# Tuning a nanobody against a Streptomycetaceae VOC domain-containing protein

The target, a VOC domain-containing protein from Streptomycetaceae: MITALDHVQLAAPPGTEPLLRAFYGDVLQMAEIAKPAPLADTGGCWFAADGGRVRIYLGIEEGFRPTHKAHPGLAVSEIDEFATRLGELGALVVWDETLPPSRRFYTQDPVGNLLEFVESAPQS

The starting nanobody, numbered sequentially along its chain: QVQLQESGGGLVQAGGSLRLSCAASGRTGGIGIMGWFRQAPGKEREFVATIYRTFGVTYYTDSVKGRFTISRDNAKNTVYLQMNSLKPDDTAVYYCAARRHWFVDYSDSEYFDYWGQGTQVTVSS

This is the structural model for those sequences.
Amino acid sequence: MITALDHVQLAAPPGTEPLLRAFYGDVLQMAEIAKPAPLADTGGCWFAADGGRVRIYLGIEEGFRPTHKAHPGLAVSEIDEFATRLGELGALVVWDETLPPSRRFYTQDPVGNLLEFVESAPQS
Amino acid sequence: QVQLQESGGGLVQAGGSLRLSCAASGRTGGIGIMGWFRQAPGKEREFVATIYRTFGVTYYTDSVKGRFTISRDNAKNTVYLQMNSLKPDDTAVYYCAARRHWFVDYSDSEYFDYWGQGTQVTVSS
């Protein structure tokens, strides 16, 4: 039985780890997590949020080209403030309001991976 | 919407140094990448250096690595190019360029939206 989404694997060009750390670590405020020792020399960097329940793994891929459609969707709180901050920092922000009451916007990380941010449901 | 103004060019002997500045004005929010390109007479414009404004991450063309340093002062909306150990082959018009959103093609002039007028750098032998 599948019980949860364990992680999402994304790819990036060689030598882009500084950009990935700045974006996922500093801009998205995710914690960088250690790669297992067998993978320590393979490049890339791994990130977690929400106490480890959200995991994004960035792997190095020679000849990487970002896709136009495949992407993770990430739930965020305070989506208006979040989107405004990202835009002011230099991120593309494209709102999709065609599916109310769902609120969402799309962006790209610095290496071109598409990301979707969706407004979290209110906490009970 | 964004205006770029270069300064700091001039004539210098080989082995010397220059520091170029590029001040951005207008709607500067959302600028993701700034950088420098150069064009020598009869040649195509070529990538020199870029900096991701928010991240501070930098990239250089191979021929300037170790000699040139790009940096930023976000409070002044300004980027700098410190050029050391200058060679006659560095002679060119240097252009400041900016792109509103970050993108993976940090070295391709086609993806930059805003350009300065250029500043001449001449390196005599």

All structures and binding outcomes here are computed predictions, not measurements.

## Y52P, R53L, F55L and Y59W

In the starting binder, our first baseline, Y52 and Y59 rest on target L19, while R53 hydrogen-bonds to the target's E88 backbone. Binder F55 covers target L19, A22, F23, V27 and P110.

These swaps, placed in the baseline, shift predicted binding unfavorably. No reliable pose emerges, so we can only suspect that proline strains the CDR2 loop or that the R53 bond is missed.

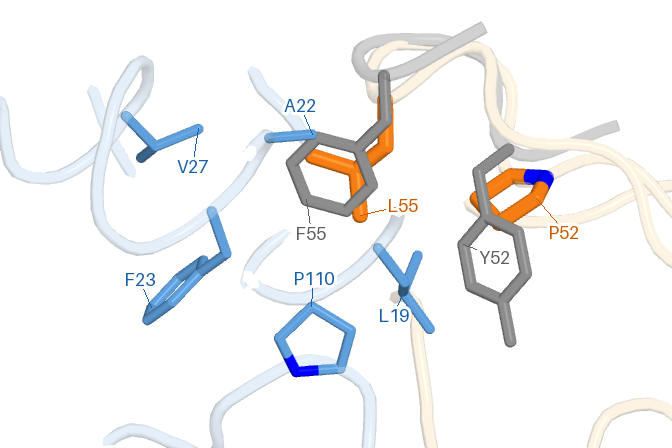
F55L and Y52P, with old side chains gray and new ones orange, beside target L19, A22 and F23 in blue. Each close-up shows one of several predicted models, with close polar atoms joined by dashes; the text follows the consensus of the predictions, so the two can differ.

## Y52S, T54Y and F103N

Binder Y52 touches target L19, T54 contacts target L89 and hydrogen-bonds to its backbone, and F103 grazes target Q108 and P110.

Compared with the baseline, this candidate is predicted to bind worse. Its placement is uncertain, but trading two aromatic rings for small polar groups may cost hydrophobic contact.

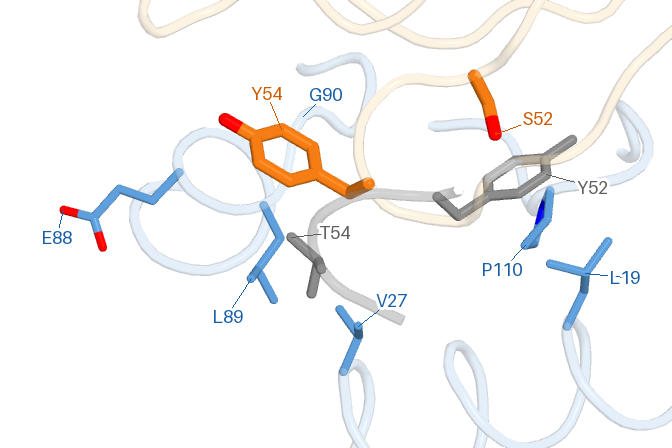
T54Y and Y52S near target L19, E88 and L89.

## M34L, H101Y and W102I

Binder M34 has no lasting target contact, while H101 touches target A91 and L92 and hydrogen-bonds to the A91 backbone. Binder W102 nestles among target F23, L89, G90, A91 and P110, hydrogen-bonding to the backbones of G90 and Q108.

This variant is a weaker predicted binder than the baseline. It has no dependable pose, though isoleucine plausibly cannot replace a broad, flat ring.

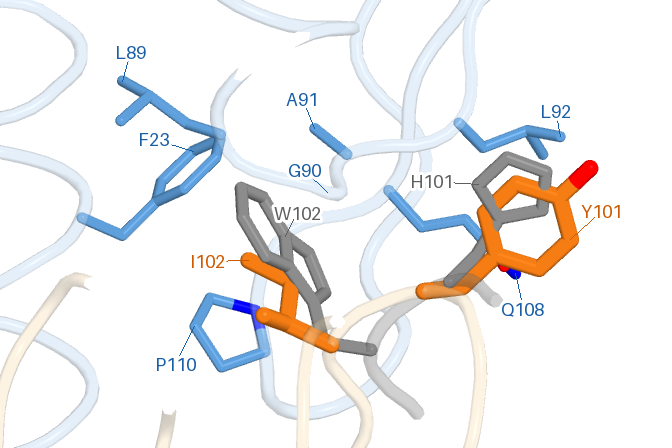
W102I and H101Y with target F23, A91, L92 and P110.

## W102F and V104G

Binder W102 fills that same pocket. Nearby, V104 touches target V111 and shares a backbone hydrogen bond with target P110.

The model suggests that the pair leaves affinity lower than before. The geometry is unresolved, so contacts cannot explain the loss.

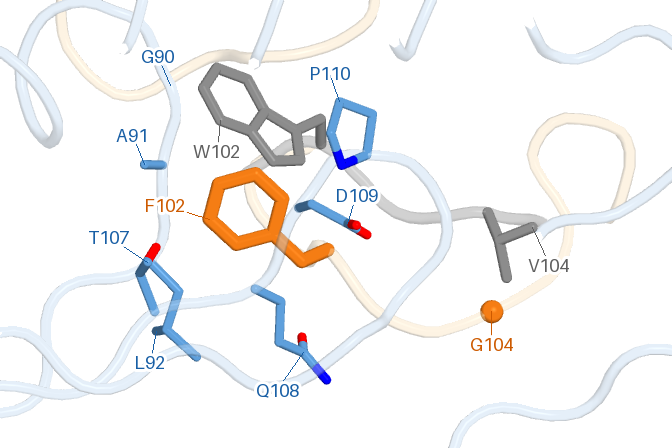
W102F and V104G, laid onto the baseline's pose, near target G90, Q108 and P110.

## T54H, F55L and W102F

Binder T54 meets target L89, F55 spans the patch around target A22, and W102 lies between target F23, G90 and P110.

Placed in the baseline, these swaps shift predicted binding strongly for the better, and the candidate becomes the new baseline.

H54 still touches target L89, without the hydrogen bond, and L55 reaches only target A22 and P110. F102 keeps the backbone bond to target G90 and adds D109, but loses the L89 contact and the Q108 bond. These mostly reduced contacts do not explain the gain. F55L and W102F both appeared in losing candidates, so the accompanying swaps seem to matter.

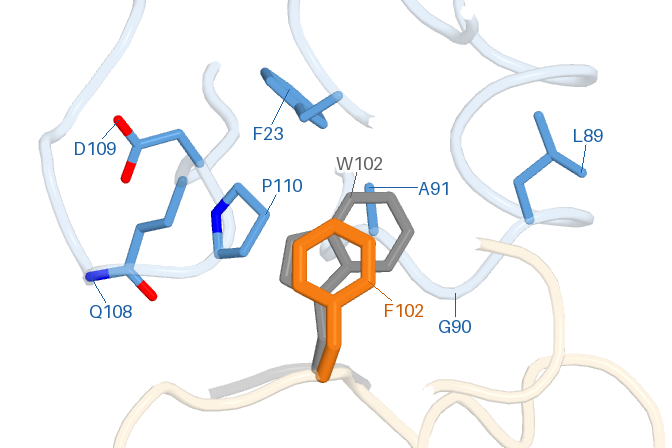
W102F among target F23, G90, D109 and P110.

## Y59R and F102L

Binder Y59 leans on target L19, and F102 occupies the pocket beside target F23.

Against the baseline, this candidate's computed binding is judged far worse. No trustworthy pose results, but both swaps remove rings, which may suit these nonpolar surfaces better than a charged or smaller side chain.

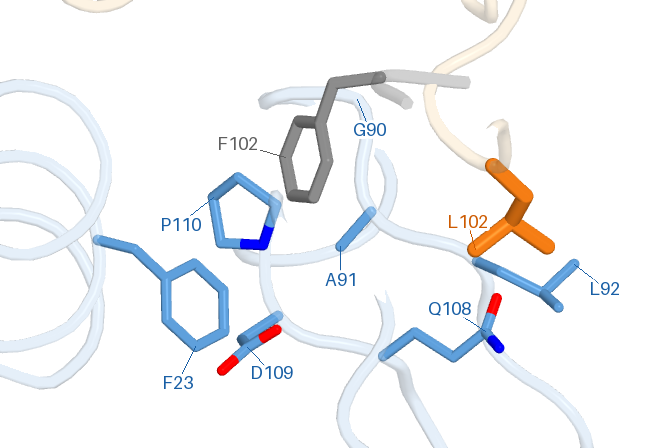
F102L, overlaid on the baseline's pose, with target F23, G90 and P110.

## G32S, V57W and F103I

Binder V57 sits against P18 and L19 on a target helix. G32 and F103 only brush target G90 and P110, respectively.

This variant is expected to be a much weaker binder than the baseline. Tryptophan may be too bulky beside the helix, although no reliable structure supports that guess.

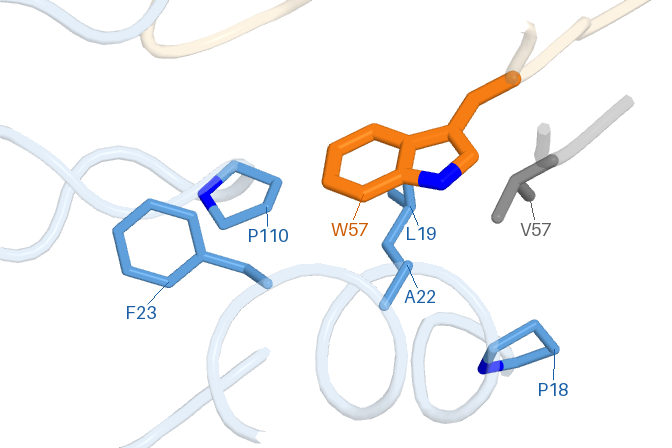
V57W beside target P18, L19 and A22.

## I33V and H101Y

Binder I33 makes no consistent target contact, and H101 now touches only target L92.

The model suggests that these swaps leave affinity far higher than before, and both enter the baseline.

Y101 covers target A91 and L92, while V33 stays out of contact. Binder F102 gains target L89 and F103 gains target Q108 and V111, although V104 loses its backbone bond and packing. The larger ring at 101 probably reseats the CDR3 loop, but its effect cannot be separated from I33V. The earlier loss with H101Y may reflect the accompanying W102I.

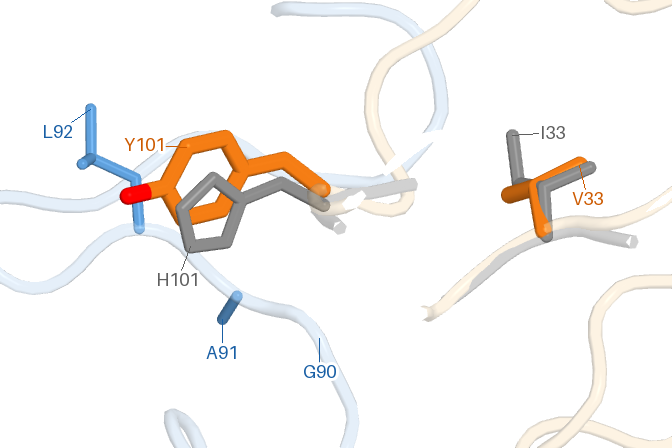
H101Y and I33V with target G90, A91 and L92.

## G32A, F102W, V104G and E110D

Binder G32 skims target G90, F102 fills the pocket, and V104 now only grazes target P110. The binder's E110 has no steady partner on the target.

Added to the baseline, these swaps shift predicted binding favorably, and all are carried forward.

W102 regains the hydrogen bond to the target's Q108 backbone, plausibly through the ring NH that phenylalanine lacks. A32, G104 and D110 make little or no contact. Binder F103 trades target V111 and G112 for L92, and L55 releases target P110. The restored bond may help, though an earlier candidate improved while losing it.

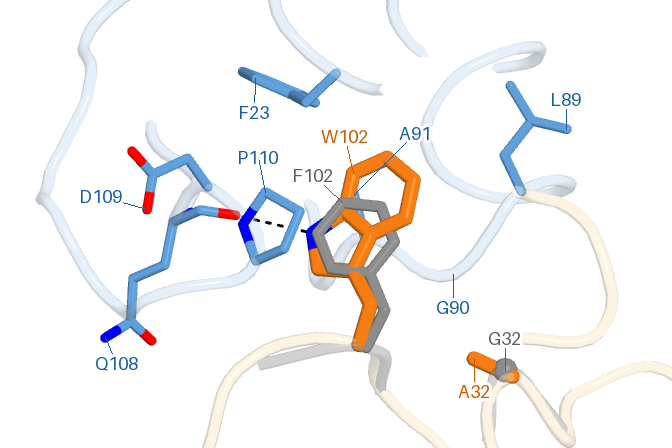
F102W and G32A near target L89, G90 and Q108.

## Y59E, F103V, G104K and Y106F

Binder Y59 touches target L19 and now hydrogen-bonds to the G15 backbone, while F103 lies on target L92 and Q108. G104 and Y106 lightly brush target P110 and T16, respectively.

Weighed against the baseline, modelled binding is far worse. The pose is uncertain, but losing the rings at 59 and 103 could strip away useful packing.

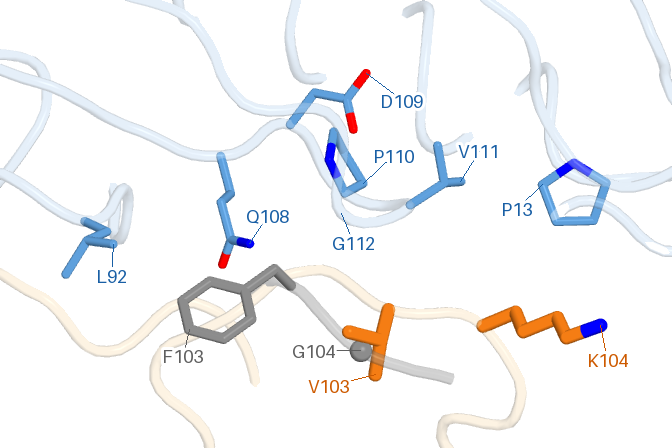
F103V and G104K beside target L92, Q108 and P110.

## L55V, V57A, W102F and G104D

Binder L55 and V57 line the target helix at A22, P18 and L19. W102 holds the pocket, and G104 skims target P110.

This variant is a far weaker predicted binder than the baseline. With no convincing pose, we can only infer that shorter side chains lose the helix or that aspartate sits poorly beside a nonpolar loop.

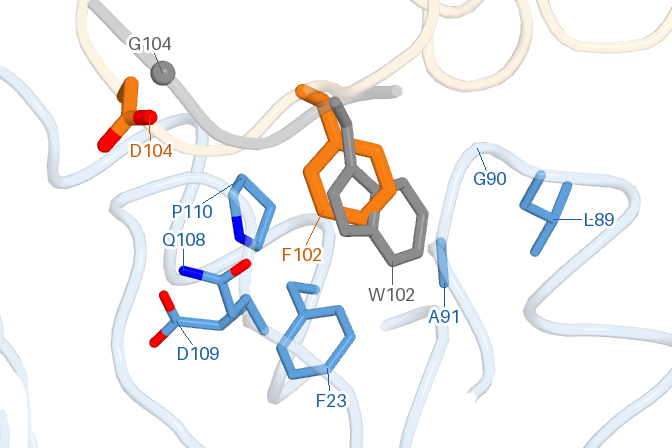
W102F and G104D, laid onto the baseline's pose, with target F23, Q108 and P110.

## Y52F, Y59E, Y101R and G104S

Binder Y52 and Y59 share target L19, with Y59 also bonding to G15. Y101 covers target A91 and L92, and G104 grazes target P110.

The model suggests that these swaps leave affinity much lower than before. The candidate cannot be placed reliably, perhaps because two new charges would face hydrophobic patches.

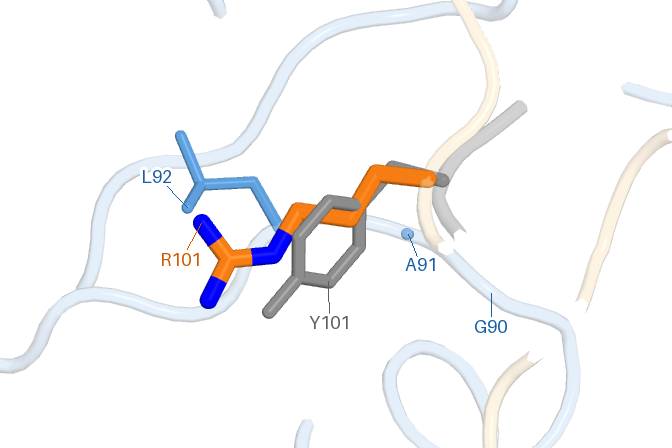
Y101R near target G90, A91 and L92.

## H54Y, V57I, Y101F and G104Y

Binder H54 contacts target L89, V57 meets target P18 and L19, and Y101 rests on target A91 and L92. G104 just reaches target P110.

In the baseline, these swaps shift predicted binding sharply for the worse. No clear pose shows why. V57I and Y101F are conservative, so added bulk at 54 or 104 is a reasonable suspect.

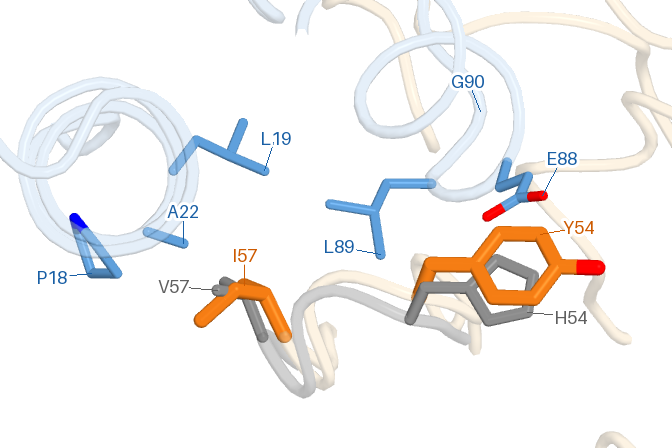
V57I and H54Y with target P18, L19 and L89.

## A32G, L55A and G104F

Binder L55 sits on target A22. A32 brushes target L89 and G90, as G104 does target P110.

Set against the baseline, computed binding is judged far worse. The arrangement is doubtful, but alanine may fall short of the helix, and phenylalanine may crowd the target's P110 loop.

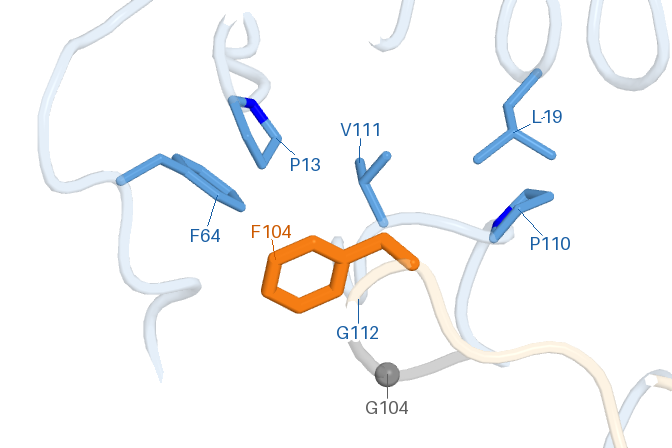
G104F, overlaid on the baseline's pose, near target P110, V111 and G112.

## Y59N, W102Y and F103Q

Binder Y59 engages target G15 and L19, W102 fills the pocket, and F103 covers target L92 and Q108.

This variant is predicted to be a much weaker binder than the baseline.

Y102 preserves the pocket contacts and both hydrogen bonds, adding target D109. Q103 hydrogen-bonds to target Q108 and touches P110 but gives up L92, while N59 loses steady contact altogether. The loss plausibly arises at 59 or 103: a new hydrogen bond need not repay lost hydrophobic packing.

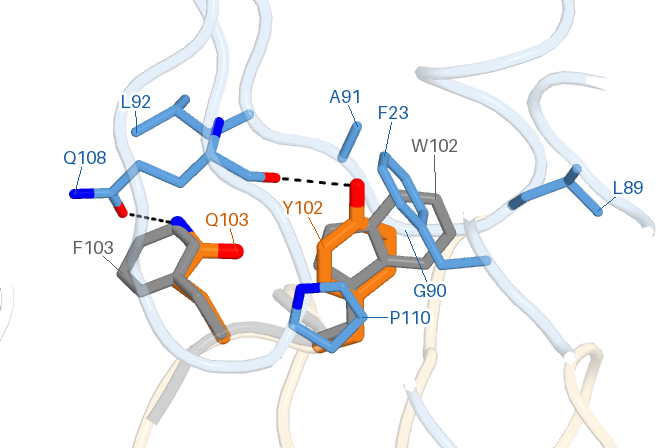
W102Y and F103Q among target F23, L92, Q108 and P110.

## What this target wants from a binder

The best design carries G32A, I33V, T54H, F55L, H101Y, V104G and E110D, with position 102 back to tryptophan. Its interface is confidently modelled, and its predicted binding is far better than the starting design's.

Its sequence: QVQLQESGGGLVQAGGSLRLSCAASGRTGGIAVMGWFRQAPGKEREFVATIYRHLGVTYYTDSVKGRFTISRDNAKNTVYLQMNSLKPDDTAVYYCAARRYWFGDYSDSDYFDYWGQGTQVTVSS

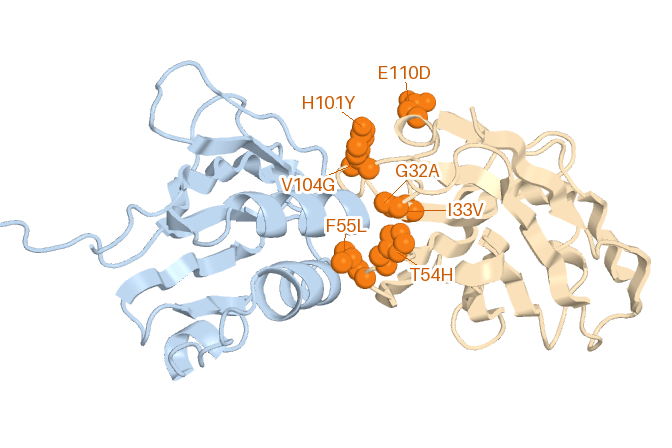
The final complex, with the target pale blue, the binder pale orange and side chains that differ from the start as orange spheres.

The predictions favor an aromatic run in the binder's CDR3. Y101 covers target A91 and L92, and F103 lies on target L92 and Q108. Between them, tryptophan or, in some settings, phenylalanine fills the pocket by target F23 and P110, while its backbone bonds to target G90.

In CDR2, they favor tyrosines at 52 and 59 against target L19, with Y59 also bonding to the target's G15 backbone. Moderately sized aliphatic residues, L55 and V57, line the same target helix, and H54 rests on target L89.

Candidates fare worse in the predictions when they put an aliphatic residue at binder position 102, remove the ring at 103, place charges at 59, 101 or 104, or add bulk at 57 or 104. Every candidate combines several swaps, so these preferences are inferences from combinations.